Mutating a nanobody against a Flavobacteriaceae lipid-binding protein

The target is a lipid-binding protein from a Flavobacteriaceae bacterium, possibly one domain of it: MQVPFFHIRKTSILILAMLFSFNGHAQENWRLKKDRNGVKIYSRDYPNSKFKEYKAIMVVKTSLQEVKAIVLDADNLKNWNYKTSKSKLVKKIDENKFIFYLFNDMPWPVLNRDHVSDVAVTYPNDKSIRINISPNNDILPENKGTVRITNFKGFWLLEETSKGISITHQLFGDPEGGVPAWLVNSQLVKSPYTSFNNLKDLLENKDD

The starting nanobody, numbered sequentially along its chain, is: EVQLVESGGGLVQAGGSLRLSCVASGISLEDYFLAWYRQPPGNERDWVATIYDDKSLLADSVKGRFTVSRDNAKNTLYLQMNSLEPEDTATYYCWDDDDKIWGQGTLVTVSS

All structures and outcomes here come from computational prediction rather than measurement, and real binding may differ.

Problem: Does p.Phe33Lys impair predicted binding to the target?

Solution: Yes, severely. In the reference (the best design so far), CDR1 residue Phe33 rests against the target's Pro107, Leu183, Gln187 and Lys190. The mutant cannot be placed reliably, perhaps because lysine brings a positive charge to a partly nonpolar patch beside the target's own Lys190.

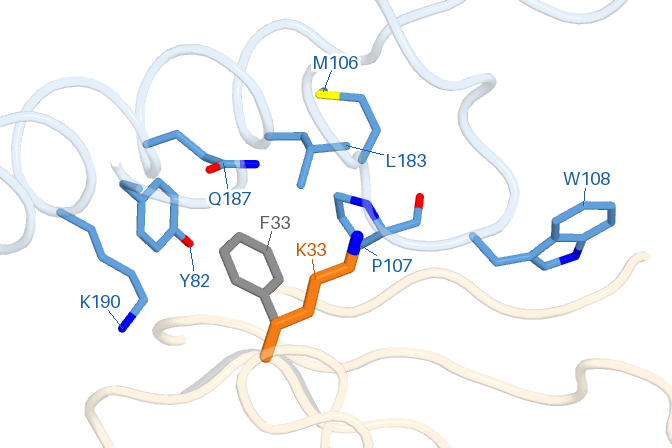
p.Phe33Lys overlaid on the reference pose near Pro107, Leu183 and Lys190, with the old side chain gray, the new one orange and target residues blue. In every panel, a dashed line is a polar contact in that particular model; the text counts only contacts that most of the models share.

Problem: Would p.Asp31Asn tighten or loosen the modelled grip?

Solution: Loosen it. Asp31, in CDR1, makes a backbone hydrogen bond to the target's Lys190, whereas the mutant's pose is uncertain. Asparagine could make that bond too, so the loss may reflect the missing negative charge near the target's lysines.

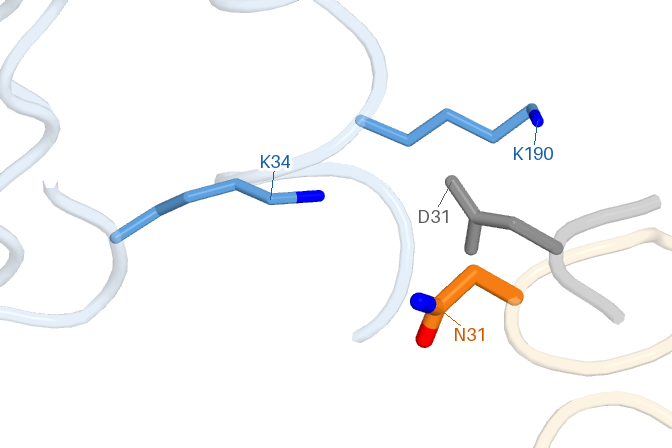
p.Asp31Asn with target residues Lys34 and Lys190.

Problem: How should p.Leu57Ile + p.Asp97Trp rank in predicted binding?

Solution: Above the reference, and both mutations are carried forward. In CDR2, residue 57 stays against the target's Trp182 and trades Pro180 for Pro109. In CDR3, residue 97 gives up a salt bridge to the target's Lys83 but keeps its backbone hydrogen bond there, and its packing spreads from Pro107 to include Lys83, Asp105 and Met106. Binder Asp98 adds a backbone hydrogen bond to target Lys83. The broad indole plausibly covers this loop surface well, though the two mutations cannot be credited separately.

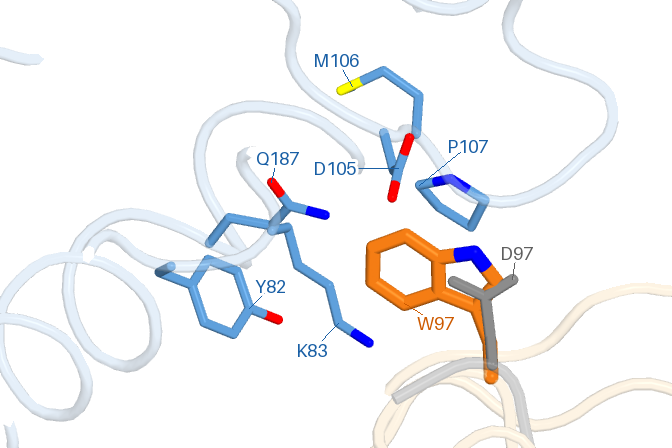
p.Asp97Trp with target residues Lys83, Asp105, Met106 and Pro107.

Problem: Is p.Thr50Ala expected to help or hurt?

Solution: It is expected to hurt badly. Thr50, in CDR2, hydrogen-bonds to the backbone of the target's Trp108. Alanine has no hydroxyl to offer, and no dependable pose emerges, suggesting that this bond anchors the binder.

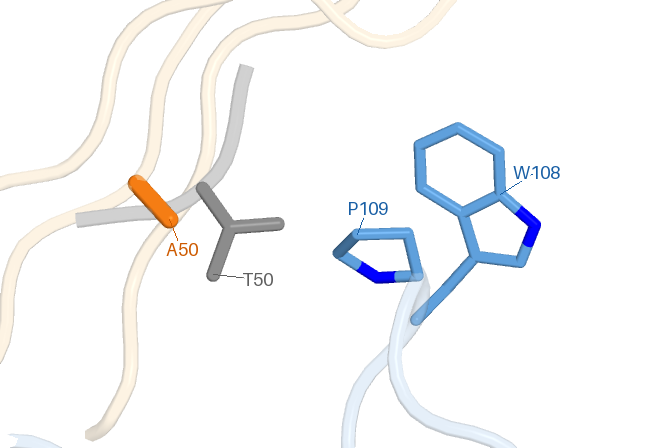
p.Thr50Ala with target residues Trp108 and Pro109.

Problem: Does p.Phe33Asn make this a better binder in the model?

Solution: No, a worse one. Binder residue 33 exchanges packing on the target's Pro107 and Gln187 for a hydrogen bond to Gln187. Binder Asp31 gains a salt bridge to target Lys34, and binder Tyr52 shifts from target Ser186 to Pro107 and Trp182. These gains apparently cannot replace the nonpolar surface of the ring.

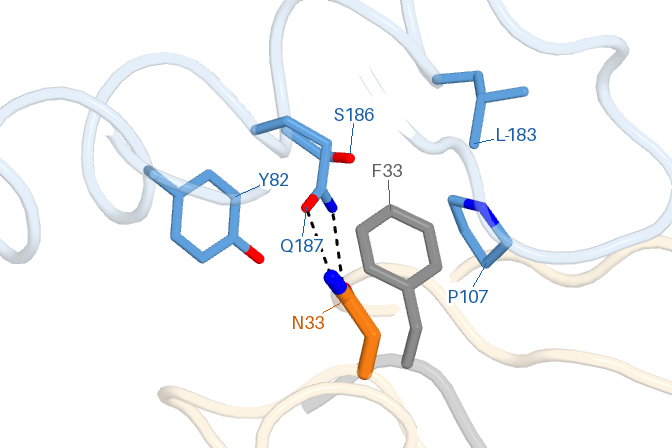
p.Phe33Asn with target residues Pro107 and Gln187.

Problem: Does p.Tyr52Trp + p.Lys55Ile give the target a stronger predicted partner?

Solution: No, a much weaker one. In the reference's CDR2, Tyr52 lies against the target's Ser186 and Lys55 against its Trp182. The mutant finds no convincing placement. Tryptophan may be too bulky, or isoleucine a poor substitute for lysine's long, flexible chain; either could be responsible.

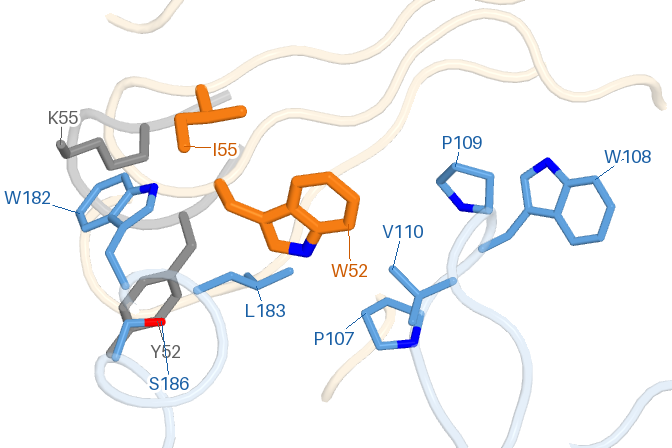
p.Tyr52Trp + p.Lys55Ile with target residues Trp182 and Ser186.

Problem: Does p.Phe33Leu + p.Asp99Pro impair modelled binding?

Solution: Yes, greatly. Binder residue 33 keeps the target's Pro107 and swaps Gln187 for Leu183. In CDR3, Asp99 only grazes the target's Lys83, and proline makes no lasting contact. Binder Tyr52 reaches target Trp182, and binder Trp97 hydrogen-bonds to target Tyr82 and Gln187. However, the binder loses Ile57's contact with target Pro109 and Asp98's backbone bond to target Lys83. Proline may distort CDR3, but this pair alone cannot show that.

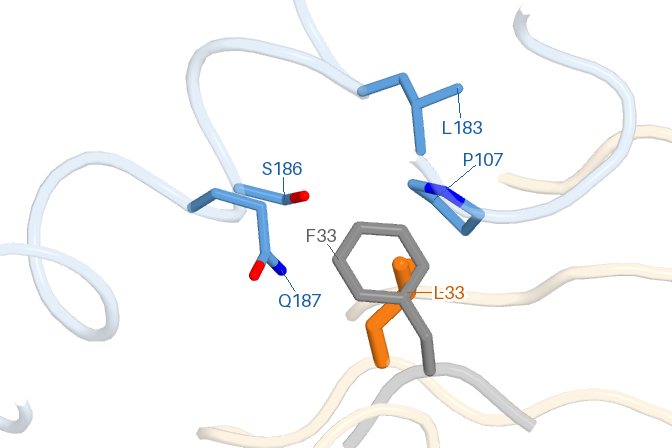
p.Phe33Leu with target residues Pro107, Leu183 and Gln187.

Problem: Would p.Phe33Leu alone tighten or loosen the predicted grip?

Solution: Neither, likely, so Phe33 stays. Leucine again touches the target's Pro107 and Leu183. Binder Asp98 loses its salt bridge to target Lys190, while binder Tyr32, Tyr52 and Trp97 pick up the target's Lys190, Trp182 and Gln187, respectively. Leucine seems an adequate nonpolar stand-in, which implicates Pro99 in the previous mutant's decline.

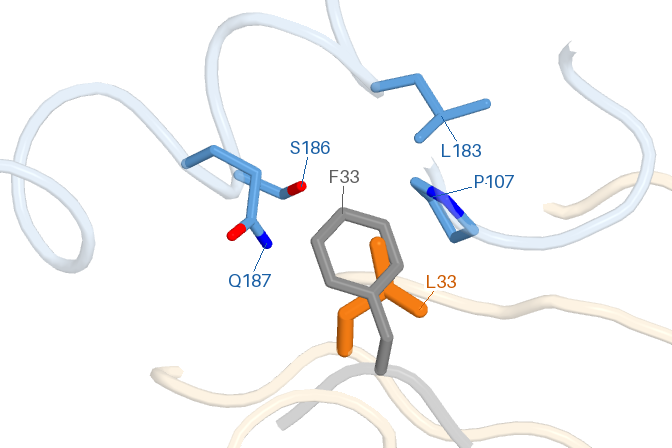
p.Phe33Leu alone with target residues Pro107, Leu183 and Gln187.

Problem: Where should p.Tyr52Leu rank in computed binding?

Solution: Below the reference. Both side chains sit against the target's Ser186, so the contacts do not explain the drop. A flat ring with a polar group may suit this spot better.

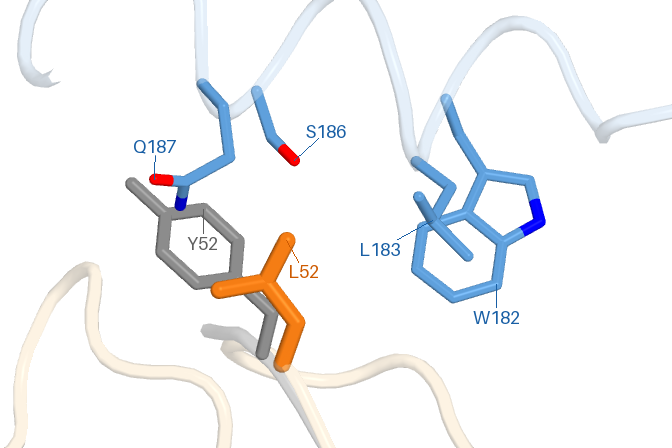
p.Tyr52Leu with target residues Trp182 and Ser186.

Problem: Does p.Asp98Leu help or hurt predicted binding?

Solution: It hurts considerably. Binder Asp98 links two target lysines, through a backbone hydrogen bond to Lys83 and a salt bridge to Lys190. With leucine the binding mode becomes uncertain, probably because a greasy side chain is a poor match for this positive patch.

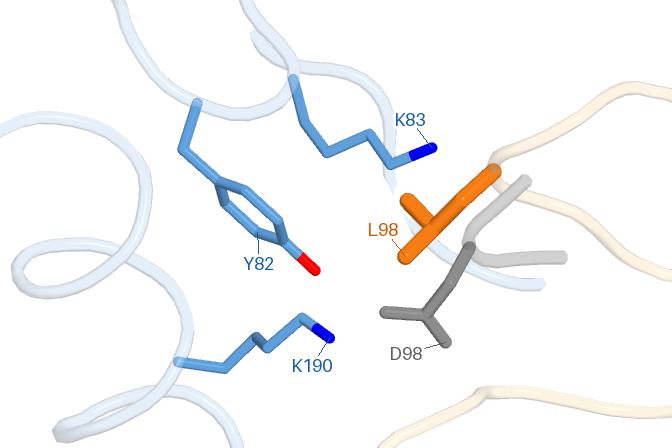
p.Asp98Leu overlaid on the reference pose, with target residues Tyr82, Lys83 and Lys190.

Problem: Is p.Tyr52His expected to make a better binder?

Solution: Yes, it is, and the mutant becomes the reference. Histidine keeps the contact with the target's Ser186 and adds Trp182, while binder Phe33 now also reaches target Ser186. A smaller polar ring may fit more snugly against this helix.

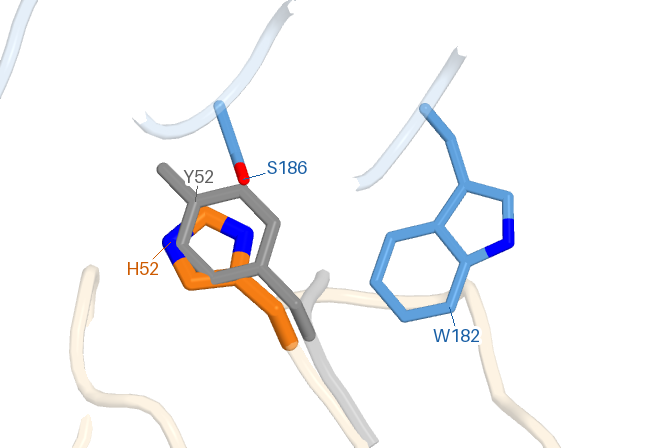
p.Tyr52His with target residues Trp182 and Ser186.

Problem: Does p.Thr50Met + p.Ser56Lys offer the target a stronger partner in the model?

Solution: No, a far weaker one. Binder Met50 loses the hydrogen bond to the target's Trp108 backbone and merely brushes Trp108, Trp182 and Leu183. CDR2 residue 56 hardly meets the target's Trp182 before or after, and binder Phe33 loses target Ser186. The missing hydroxyl is a likely cause, as with alanine, though Lys56 may contribute.

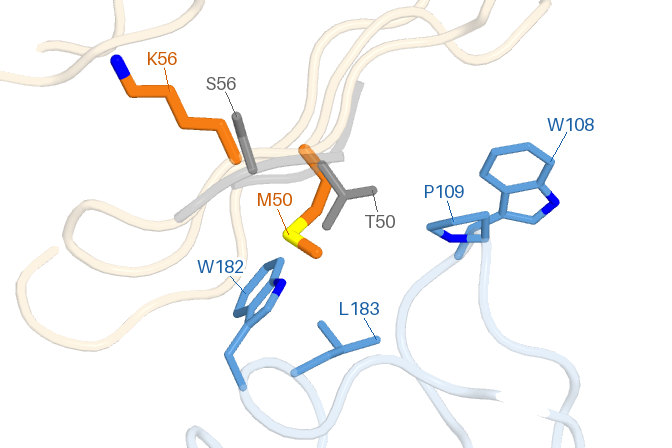
p.Thr50Met + p.Ser56Lys with target residues Trp108, Trp182 and Leu183.

Problem: Does p.Phe33Tyr impair computed binding?

Solution: No, it improves predicted binding and is kept. Phenylalanine lies against the target's Pro107, Leu183, Ser186 and Gln187. Tyrosine packs against Pro107, Gln187 and Lys190 and hydrogen-bonds to Ser186 and Gln187. Its advantage seems to be that it adds polar bonds to the helix while still covering the proline.

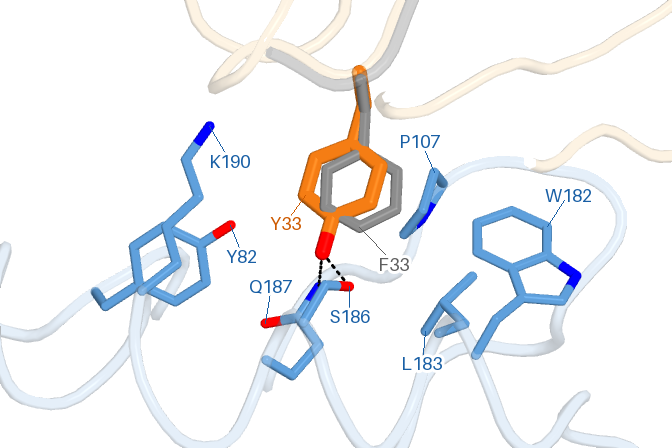
p.Phe33Tyr with target residues Pro107, Ser186, Gln187 and Lys190.

Problem: Would p.Asp31Ser + p.Asp98Asn tighten or loosen the expected grip?

Solution: Loosen it sharply. In the reference, both aspartates engage the target's Lys190, and Asp98 also holds Lys83. The mutant has no trustworthy pose. Losing two negative charges is a plausible cause, consistent with the single mutants at these positions, although each mutation's share is unknown.

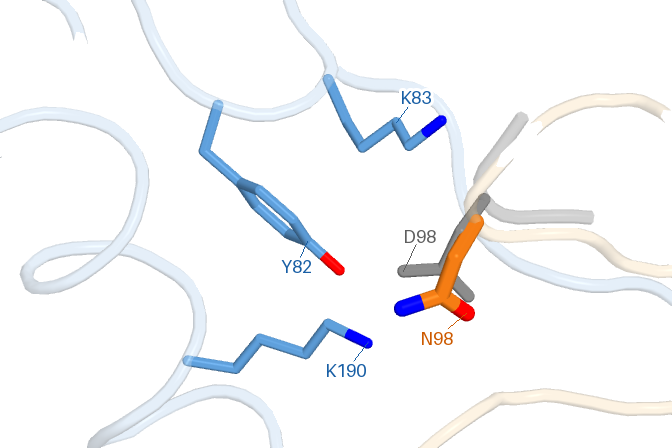
p.Asp98Asn overlaid on the reference pose, with target residues Tyr82, Lys83 and Lys190.

Problem: How should p.Tyr33Leu rank in modelled binding?

Solution: Below the reference. Leucine contacts the target's Pro107 and Leu183 but cannot make tyrosine's hydrogen bonds, and binder Asp31 loses its bond to target Lys190. Binder Tyr37 gains target Trp108, and binder Trp97 and Asp98 bond to target Gln187, apparently without compensating. This fits leucine's earlier tie with phenylalanine.

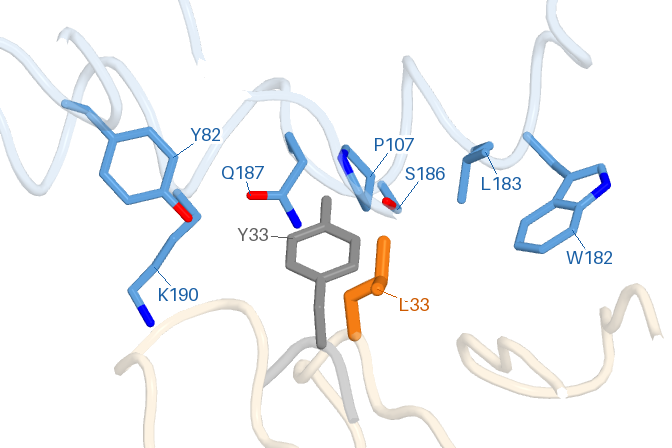
p.Tyr33Leu with target residues Pro107, Leu183, Ser186 and Gln187.

Problem: Is p.Tyr33His predicted to help or hurt?

Solution: It is predicted to hurt. Histidine retains the target's Pro107 and the hydrogen bond to Ser186 but loses Gln187 and Lys190. Binder Trp97 gains target Gln187, while binder Ile57 leaves target Pro180. The smaller ring seems too short to do all that tyrosine does.

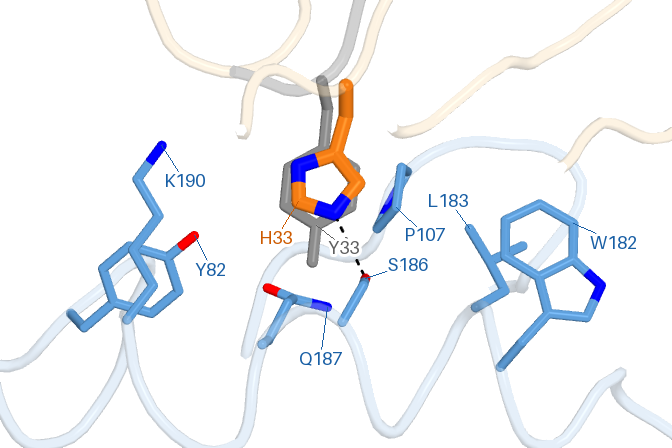
p.Tyr33His with target residues Pro107, Ser186, Gln187 and Lys190.

Problem: Does the reversion p.Ile57Leu make a better predicted binder?

Solution: No, a much worse one. Both isomers touch the target's Pro109, Pro180 and Trp182, so the contacts leave this unexplained. Isoleucine's branching near the backbone may steady CDR2 or improve the fit. The result suggests that Ile57 contributed when it arrived with Trp97.

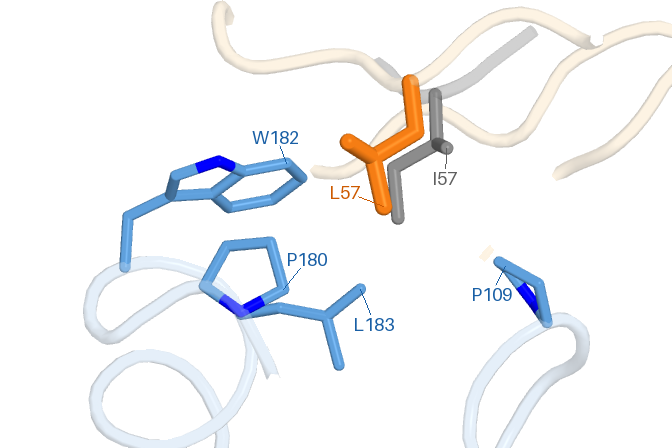
p.Ile57Leu with target residues Pro109, Pro180 and Trp182.

Problem: Does p.Tyr33Ile give the target a stronger computed partner?

Solution: No, a weaker one. Isoleucine keeps packing against the target's Pro107 and Gln187 but loses Lys190 and the hydrogen bonds. Binder Asp31 also lets go of target Lys190, while binder Asp98 gains a hydrogen bond to target Tyr82. Nonpolar bulk alone again seems to fall short of tyrosine.

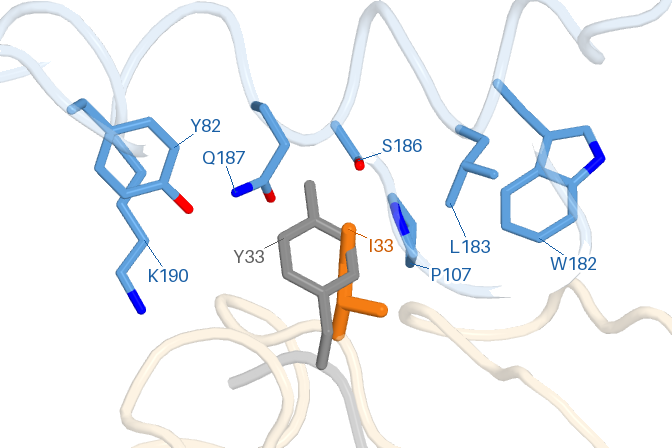
p.Tyr33Ile with target residues Pro107, Ser186, Gln187 and Lys190.

The best design carries p.Phe33Tyr + p.Tyr52His + p.Leu57Ile + p.Asp97Trp. It has a confidently modelled interface and is predicted to bind far better than the starting nanobody. Its sequence is: EVQLVESGGGLVQAGGSLRLSCVASGISLEDYYLAWYRQPPGNERDWVATIHDDKSILADSVKGRFTVSRDNAKNTLYLQMNSLEPEDTATYYCWDWDDKIWGQGTLVTVSS

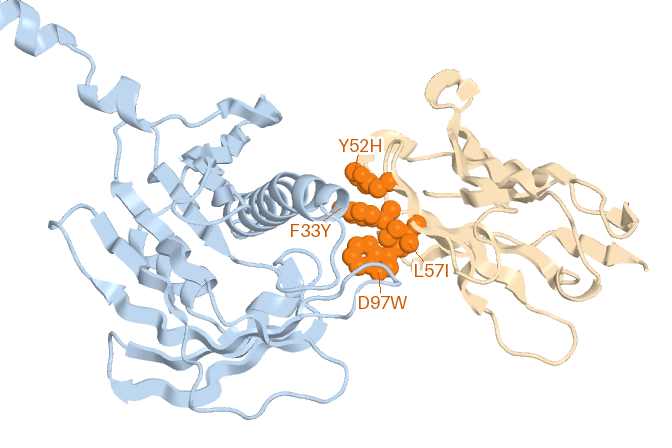
The final complex, with the target pale blue, the binder pale orange and the side chains that differ from the start as orange spheres.

The predictions favor a binder that covers the target's loop from Asp105 to Pro109 and the helical surface from Trp182 to Lys190. Binder position 33 spans the two and does best with tyrosine, which combines packing with hydrogen bonds. Position 52 prefers compact, polar histidine, and position 57 prefers isoleucine against the target's prolines and Trp182. Tryptophan at 97 covers the loop, and framework Trp47 rests on the target's Trp108 and Pro109, though neither was tested alone. Lys55, changed only in a pair, stays against the target's Trp182.

The models also favor keeping the binder's polar anchors: Thr50 for the target's Trp108 backbone, and Asp31 and Asp98 near its Lys190 and Lys83. They argue against neutralizing those aspartates, removing the hydroxyl at 50, and placing lysine or asparagine at 33, leucine at 52 or 57, or, probably, proline at 99.